# Mutating a minibinder against an aromatic-ring-hydroxylating dioxygenase beta subunit

The starting design is a 63-residue minibinder that lays its second and third helices against the beta subunit of an aromatic-ring-hydroxylating dioxygenase from Pseudomonadota. All structures and binding outcomes here come from computation, and none has been measured.

Target sequence: MIEFQTLALVDTLQAAYIRSLNSKDMKGWLACFAPGNGQYECRTSESDEQDLHLPLMLDDCYARLQDRVLFITEVWSGTYTDYATRHFVQRISAQRGADGLYQVTTNFMVAYTTARRQTEILVAGRYEDDIAVDKTAATFVRKRAILDTITTPRYLVYPI

Starting binder: SLEERFYRVLREVEEKLRKNDPEKYARVKGQIDFAVQQMAKMDKKERDKAIKNMIKYLEKLAQ

Binder helix 2 runs from target R64 and D67, past L56, M57 and F71, to W76, Y155 and L156. Helix 3 covers target F71, V75 and the loop around T79, while binder M42, between the helices, rests against target W76 and Y155. Each round mutates the reference, meaning the best design so far.

## 1. R27K+F34H

With R27K+F34H installed, the binder is predicted to bind far more weakly than the starting design. Binder R27 forms a salt bridge with target D67, whereas lysine only grazes D67 and R64. Histidine at 34 trades phenylalanine's nonpolar contact with target L56 and M57 for a hydrogen bond to the L156 backbone. Binder A26 also loses its backbone hydrogen bond to target R64. The cost cannot be divided between the mutations, and neither is kept.

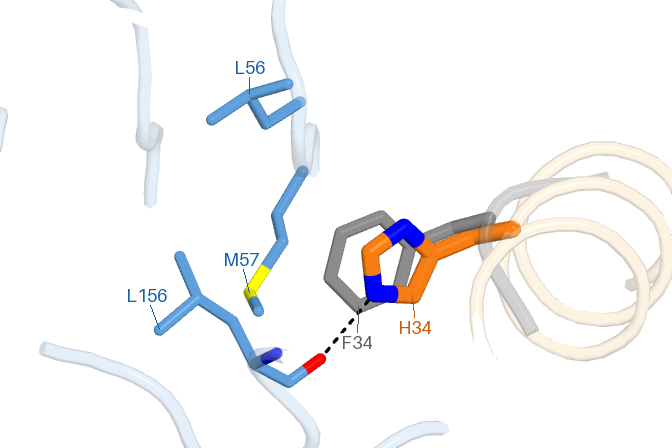
F34H beside target L56, M57 and L156, with the old side chain in gray, the new one in orange and target residues in blue. The close-ups each come from a single predicted structure, whose polar contacts are dashed; the discussion ignores those that don't recur across predictions.

## 2. Q38K+Y57W

If the binder takes on Q38K+Y57W, its predicted engagement with the target is severely impaired. Lysine at 38 retains glutamine's contact with target W76 and the hydrogen bond to the L156 backbone, but exchanges side-chain contact with Y155 and L156 for V157 and the P153 backbone. Tryptophan at 57 still covers target F71 and V75 and adds E74. Helix 2 loses contacts with target L56, R64 and R68, suggesting that the longer or bulkier side chain disturbs its seating. Both are discarded.

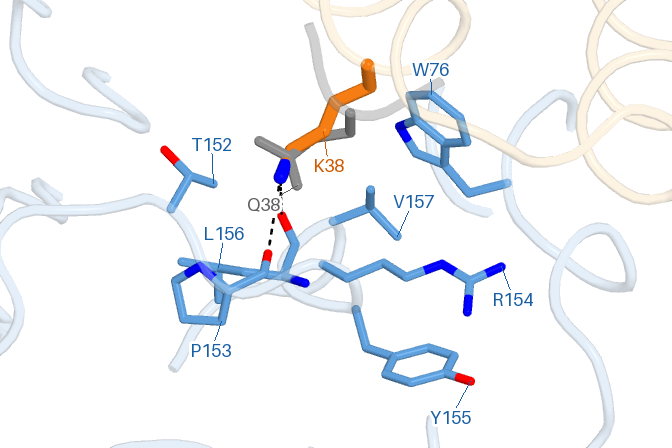
Q38K with target W76 and the stretch from T152 to V157.

## 3. M42V

Computationally, the binder carrying M42V compares very unfavorably with the reference. Methionine touches both target W76 and Y155, while valine reaches only Y155. Binder N53 also loses its hydrogen bond to the target S77 backbone, and new contacts from binder Q31 and A50 do not compensate. A short, branched side chain probably cannot span the two rings as flexible methionine does, so M42 stays.

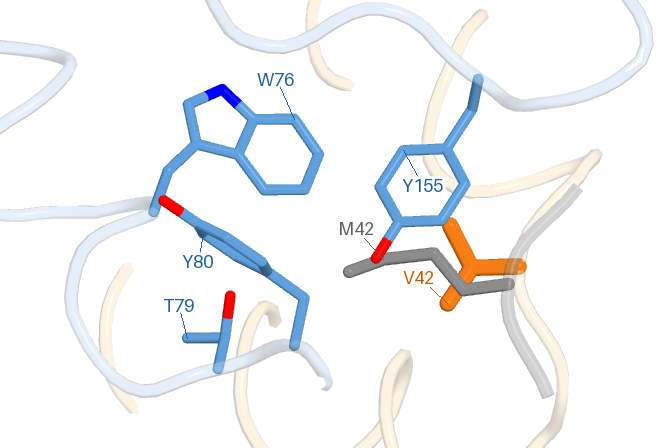
M42V with target W76, T79, Y80 and Y155.

## 4. A50L

With A50L installed, the design is predicted to be a superior binder. Alanine on helix 3 touches only target T79, whereas leucine also reaches V75 and W76. Binder M39 loses contact with W76, but the larger nonpolar side chain appears to fill space that alanine leaves open. A50L is carried into the new reference.

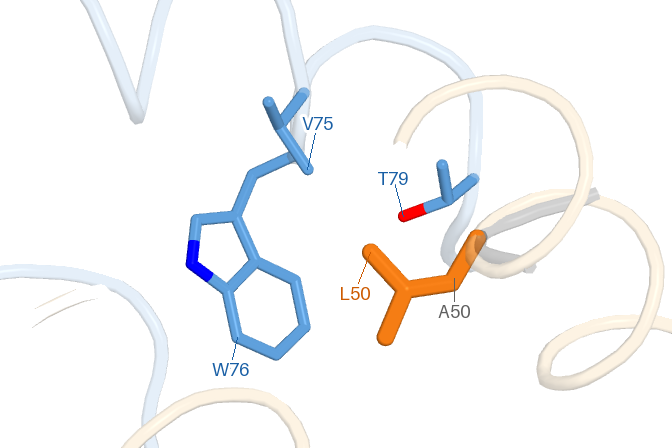
A50L with target V75, W76 and T79.

## 5. M42L+Y57W

Taking on M42L+Y57W sharply impairs the binder's modelled engagement. Leucine at 42, like valine, keeps target Y155 and loses W76. Tryptophan at 57 meets the same target residues as tyrosine, F71 and V75, so its bulk brings no new partner. The lost W76 contact fits the result for M42V, although tryptophan may contribute too. The reference is unchanged.

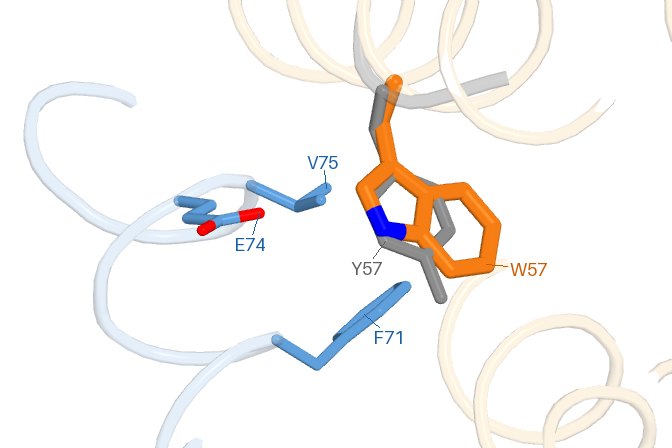
Y57W with target F71, E74 and V75.

## 6. Q31W+E46L

The binder carrying Q31W+E46L computes as far weaker than the reference. Tryptophan at 31 extends glutamine's contact with target R68 and F71 to D59, R64 and D67. On helix 3, E46 hydrogen-bonds to target T81 and Y155, while leucine cannot and retains only contact with Y80. Losing this polar anchor is a plausible cause, as is crowding by tryptophan. Neither mutation is retained.

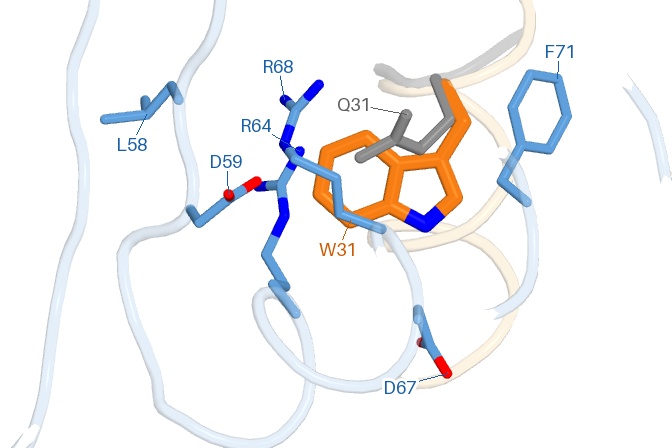
Q31W with target L58, D59, R64, D67, R68 and F71.

## 7. Q31A+N53K

With Q31A+N53K in place, predicted binding improves. Alanine at 31 gives up target R68 but keeps F71. Asparagine at 53 hydrogen-bonds to the backbone of target V75 and S77; lysine bonds to that of E74 and S77 and lies along V75 and T79. Its positive charge may suit the exposed carbonyls at the end of this target helix. Binder R27 and F34 also gain contact with target A63 and V157, respectively. The pair shares the credit and enters the reference.

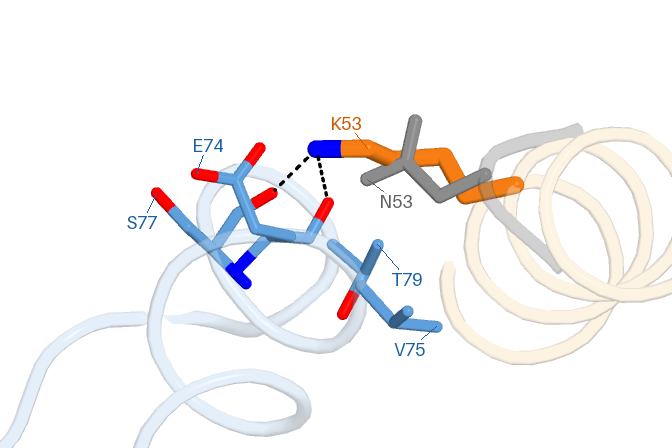
N53K with target E74, V75, S77 and T79.

## 8. Q37I+K41L

If the binder takes on Q37I+K41L, its engagement is expected to be preserved. On helix 2, Q37 only brushes target L56, and isoleucine finds no lasting partner. Leucine at 41 loses lysine's hydrogen bond to target T152 but stays against Y155, which suggests that the bond is dispensable. With no gain, the pair is set aside.

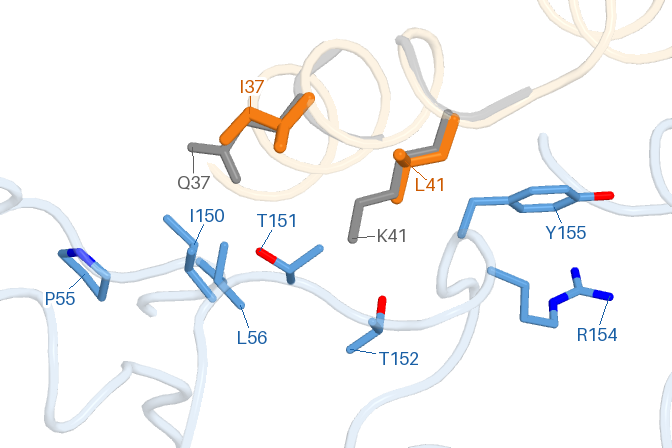
K41L and Q37I near target P55, L56, I150, T151, T152, R154 and Y155.

## 9. A26N+A31L

In the calculations, the binder carrying A26N+A31L compares favorably with the reference. Position 26 bonds to target R64 through its backbone with either side chain. Leucine at 31 broadens alanine's contact with target F71 to include D67 and R68, probably covering the nonpolar stems of these charged residues. The gain comes although binder F34 loses target V157 and binder K53 loses its bond to target E74. Both mutations are carried forward.

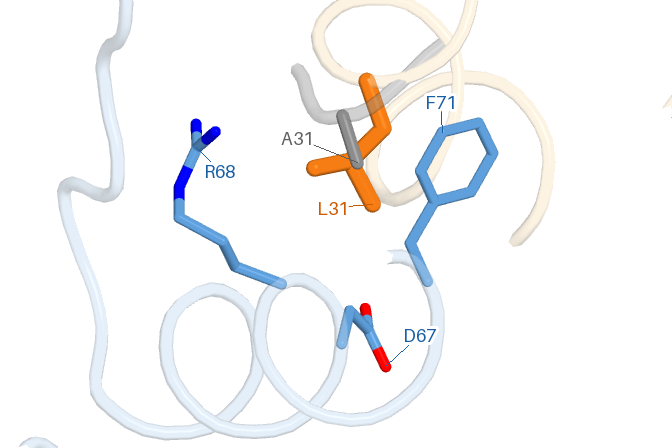
A31L with target D67, R68 and F71.

## 10. L50M

With L50M installed, the design is predicted to be an equivalent binder. Methionine meets target V75, W76 and T79 just as leucine does, while binder K41 loses its hydrogen bond to target T152. The site seems to accept either nonpolar side chain of this size. Leucine remains in the reference.

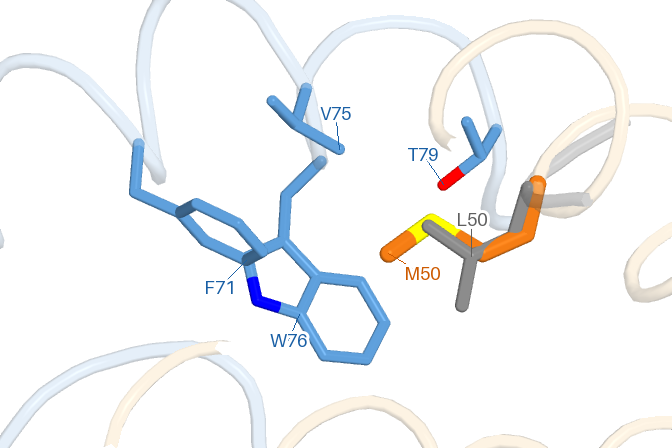
L50M with target F71, V75, W76 and T79.

## 11. F34L+Y57Q

Adding F34L+Y57Q greatly impairs predicted engagement. Leucine at 34 keeps target L56 and M57 but no longer reaches L156. Glutamine at 57 keeps target V75 but loses F71, removing a contact between aromatic rings. Binder N26 also loses its bond to target R64. Reduced nonpolar coverage at either position could be responsible, and both mutations are dropped.

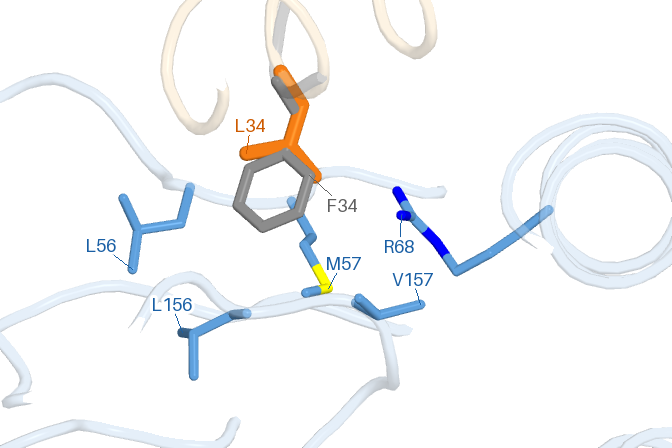
F34L with target L56, M57, R68, L156 and V157.

## 12. F34E+K53R

Computationally, the binder carrying F34E+K53R performs comparably to the reference. Glutamate at 34 loses target L156 but keeps L56 and M57, hydrogen-bonds to the L58 backbone and forms salt bridges with R64 and R68, albeit close to negatively charged D59. Arginine at 53 preserves lysine's contacts and adds a bond to the target E74 backbone. These polar gains may offset the missing ring and the loss of target V75 by binder L50 and of target Y80 by binder E46. The reference stands.

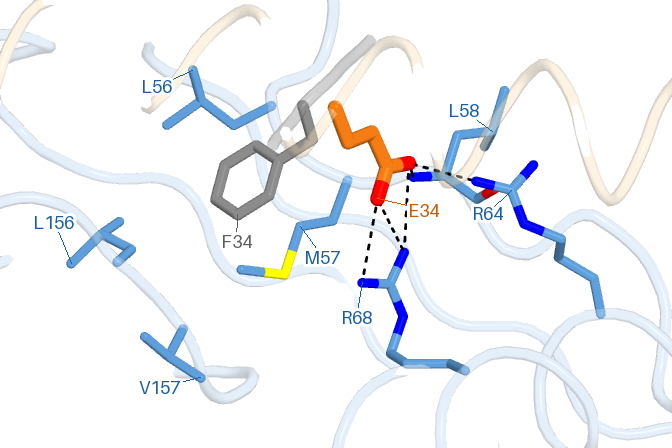
F34E with target L56, M57, L58, R64, R68, L156 and V157.

## 13. R27V+K49R

With R27V+K49R installed, predicted binding is about the same. Valine at 27 replaces the salt bridge to target D67 with close contact against R64 and D67, and binder K24 takes over the bridge. Arginine at 49 stays against target T79 and adds hydrogen bonds to the G78 and T79 backbone. Other helix 2 contacts with target F71 and W76 are reshuffled. The changes appear to balance, and neither mutation is adopted.

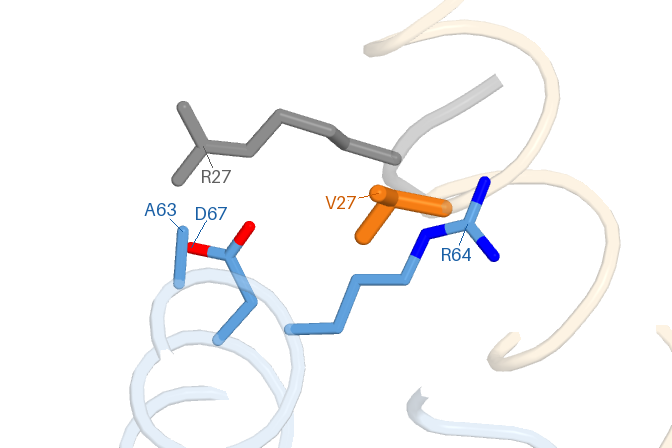
R27V with target A63, R64 and D67.

## 14. N26A+K60R

If the binder takes on N26A+K60R, its modelled engagement is preserved. Alanine at 26 keeps the backbone hydrogen bond to target R64. Near the end of helix 3, K60 has no persistent partner in the reference, and arginine only skims target E74. Since asparagine can be removed without evident cost, A31L is the likelier source of the gain in round 9. The reference is retained.

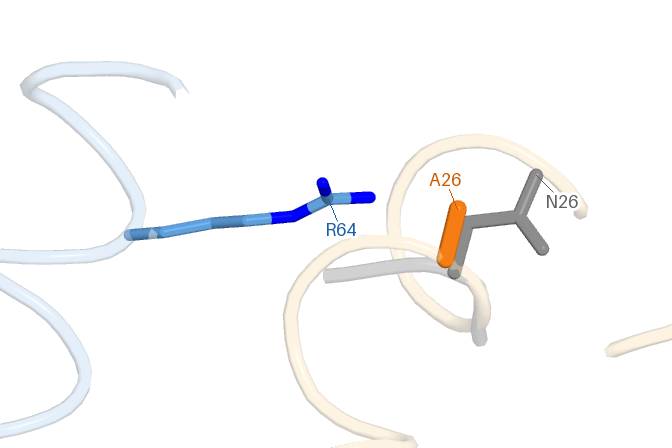
N26A beside target R64.

## 15. R27H

The binder carrying R27H is computed to bind much like the reference. Histidine hydrogen-bonds to target D67 in place of arginine's salt bridge and rests against A63 and R64. Binder K24 again forms a bridge to D67, which may explain the tolerance. Arginine at 27 thus seems replaceable in this design, though it is kept.

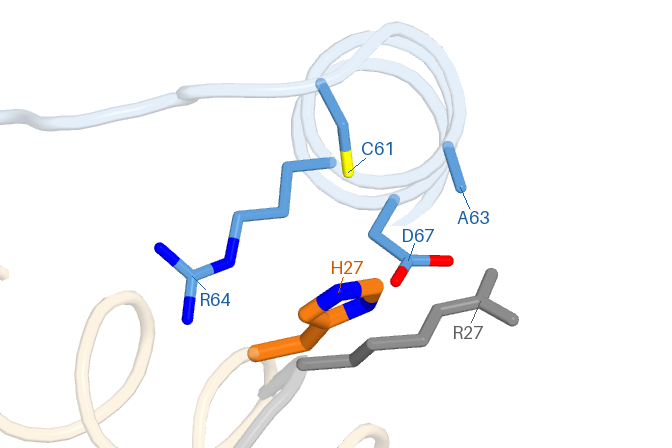
R27H with target C61, A63, R64 and D67.

## 16. Q38E+L50N

With Q38E+L50N installed, the design is predicted to be a far inferior binder. Glutamate at 38 keeps target W76, Y155 and the backbone bond to L156, but loses side-chain contact with L156, as does binder F34. Asparagine at 50 keeps target W76 and hydrogen-bonds to T79 but loses V75. Both mutations raise polarity against a largely nonpolar surface, where shedding water is probably costly. Neither is kept.

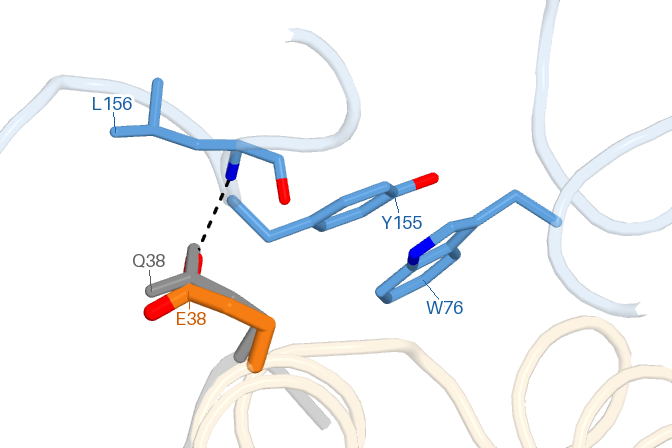
Q38E with target W76, Y155 and L156.

## The final design and what the target wants

The best design is the one from round 9, carrying A26N+Q31L+A50L+N53K relative to the start. It is predicted to bind far better than the starting design, with a confidently modelled interface.

Final binder: SLEERFYRVLREVEEKLRKNDPEKYNRVKGLIDFAVQQMAKMDKKERDKLIKKMIKYLEKLAQ

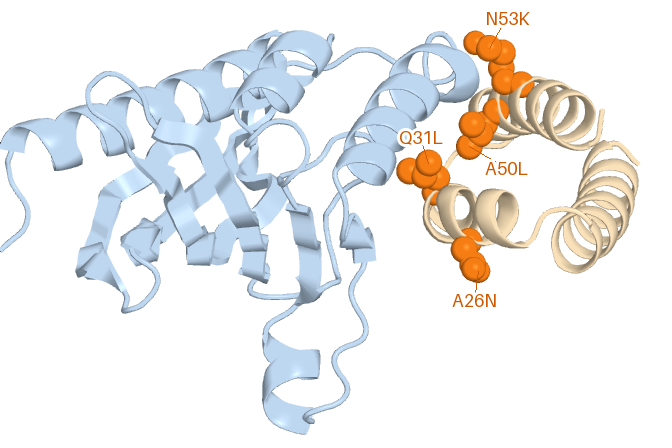
The final complex, with the target in pale blue, the binder in pale orange and side chains that differ from the start as orange spheres.

The predictions favor nonpolar coverage of target F71, V75, W76 and Y155. The clearest evidence supports methionine at binder position 42, spanning W76 and Y155, and leucine or methionine at 50. Leucine at 31 and tyrosine at 57, both against target F71, are supported only by paired mutations.

Around this core, the favored designs keep binder Q38 bonded to the target L156 backbone, E46 bonded to target T81 and Y155, and lysine or arginine at 53 near the target S77 backbone. Position 34 takes phenylalanine against target L56, M57 and L156, or, alongside K53R, glutamate paired with target R64 and R68. Binder positions 26, 27, 37, 41, 49 and 60 tolerate at least some substitution.

The predictions argue most directly against a branched side chain at 42 that loses target W76. They also counsel caution with a charge at 38, tryptophan at 31, a nonpolar residue at 46, a polar one at 50, histidine or leucine at 34, lysine at 27, and tryptophan or glutamine at 57, although each of these fares poorly only in the company of another mutation.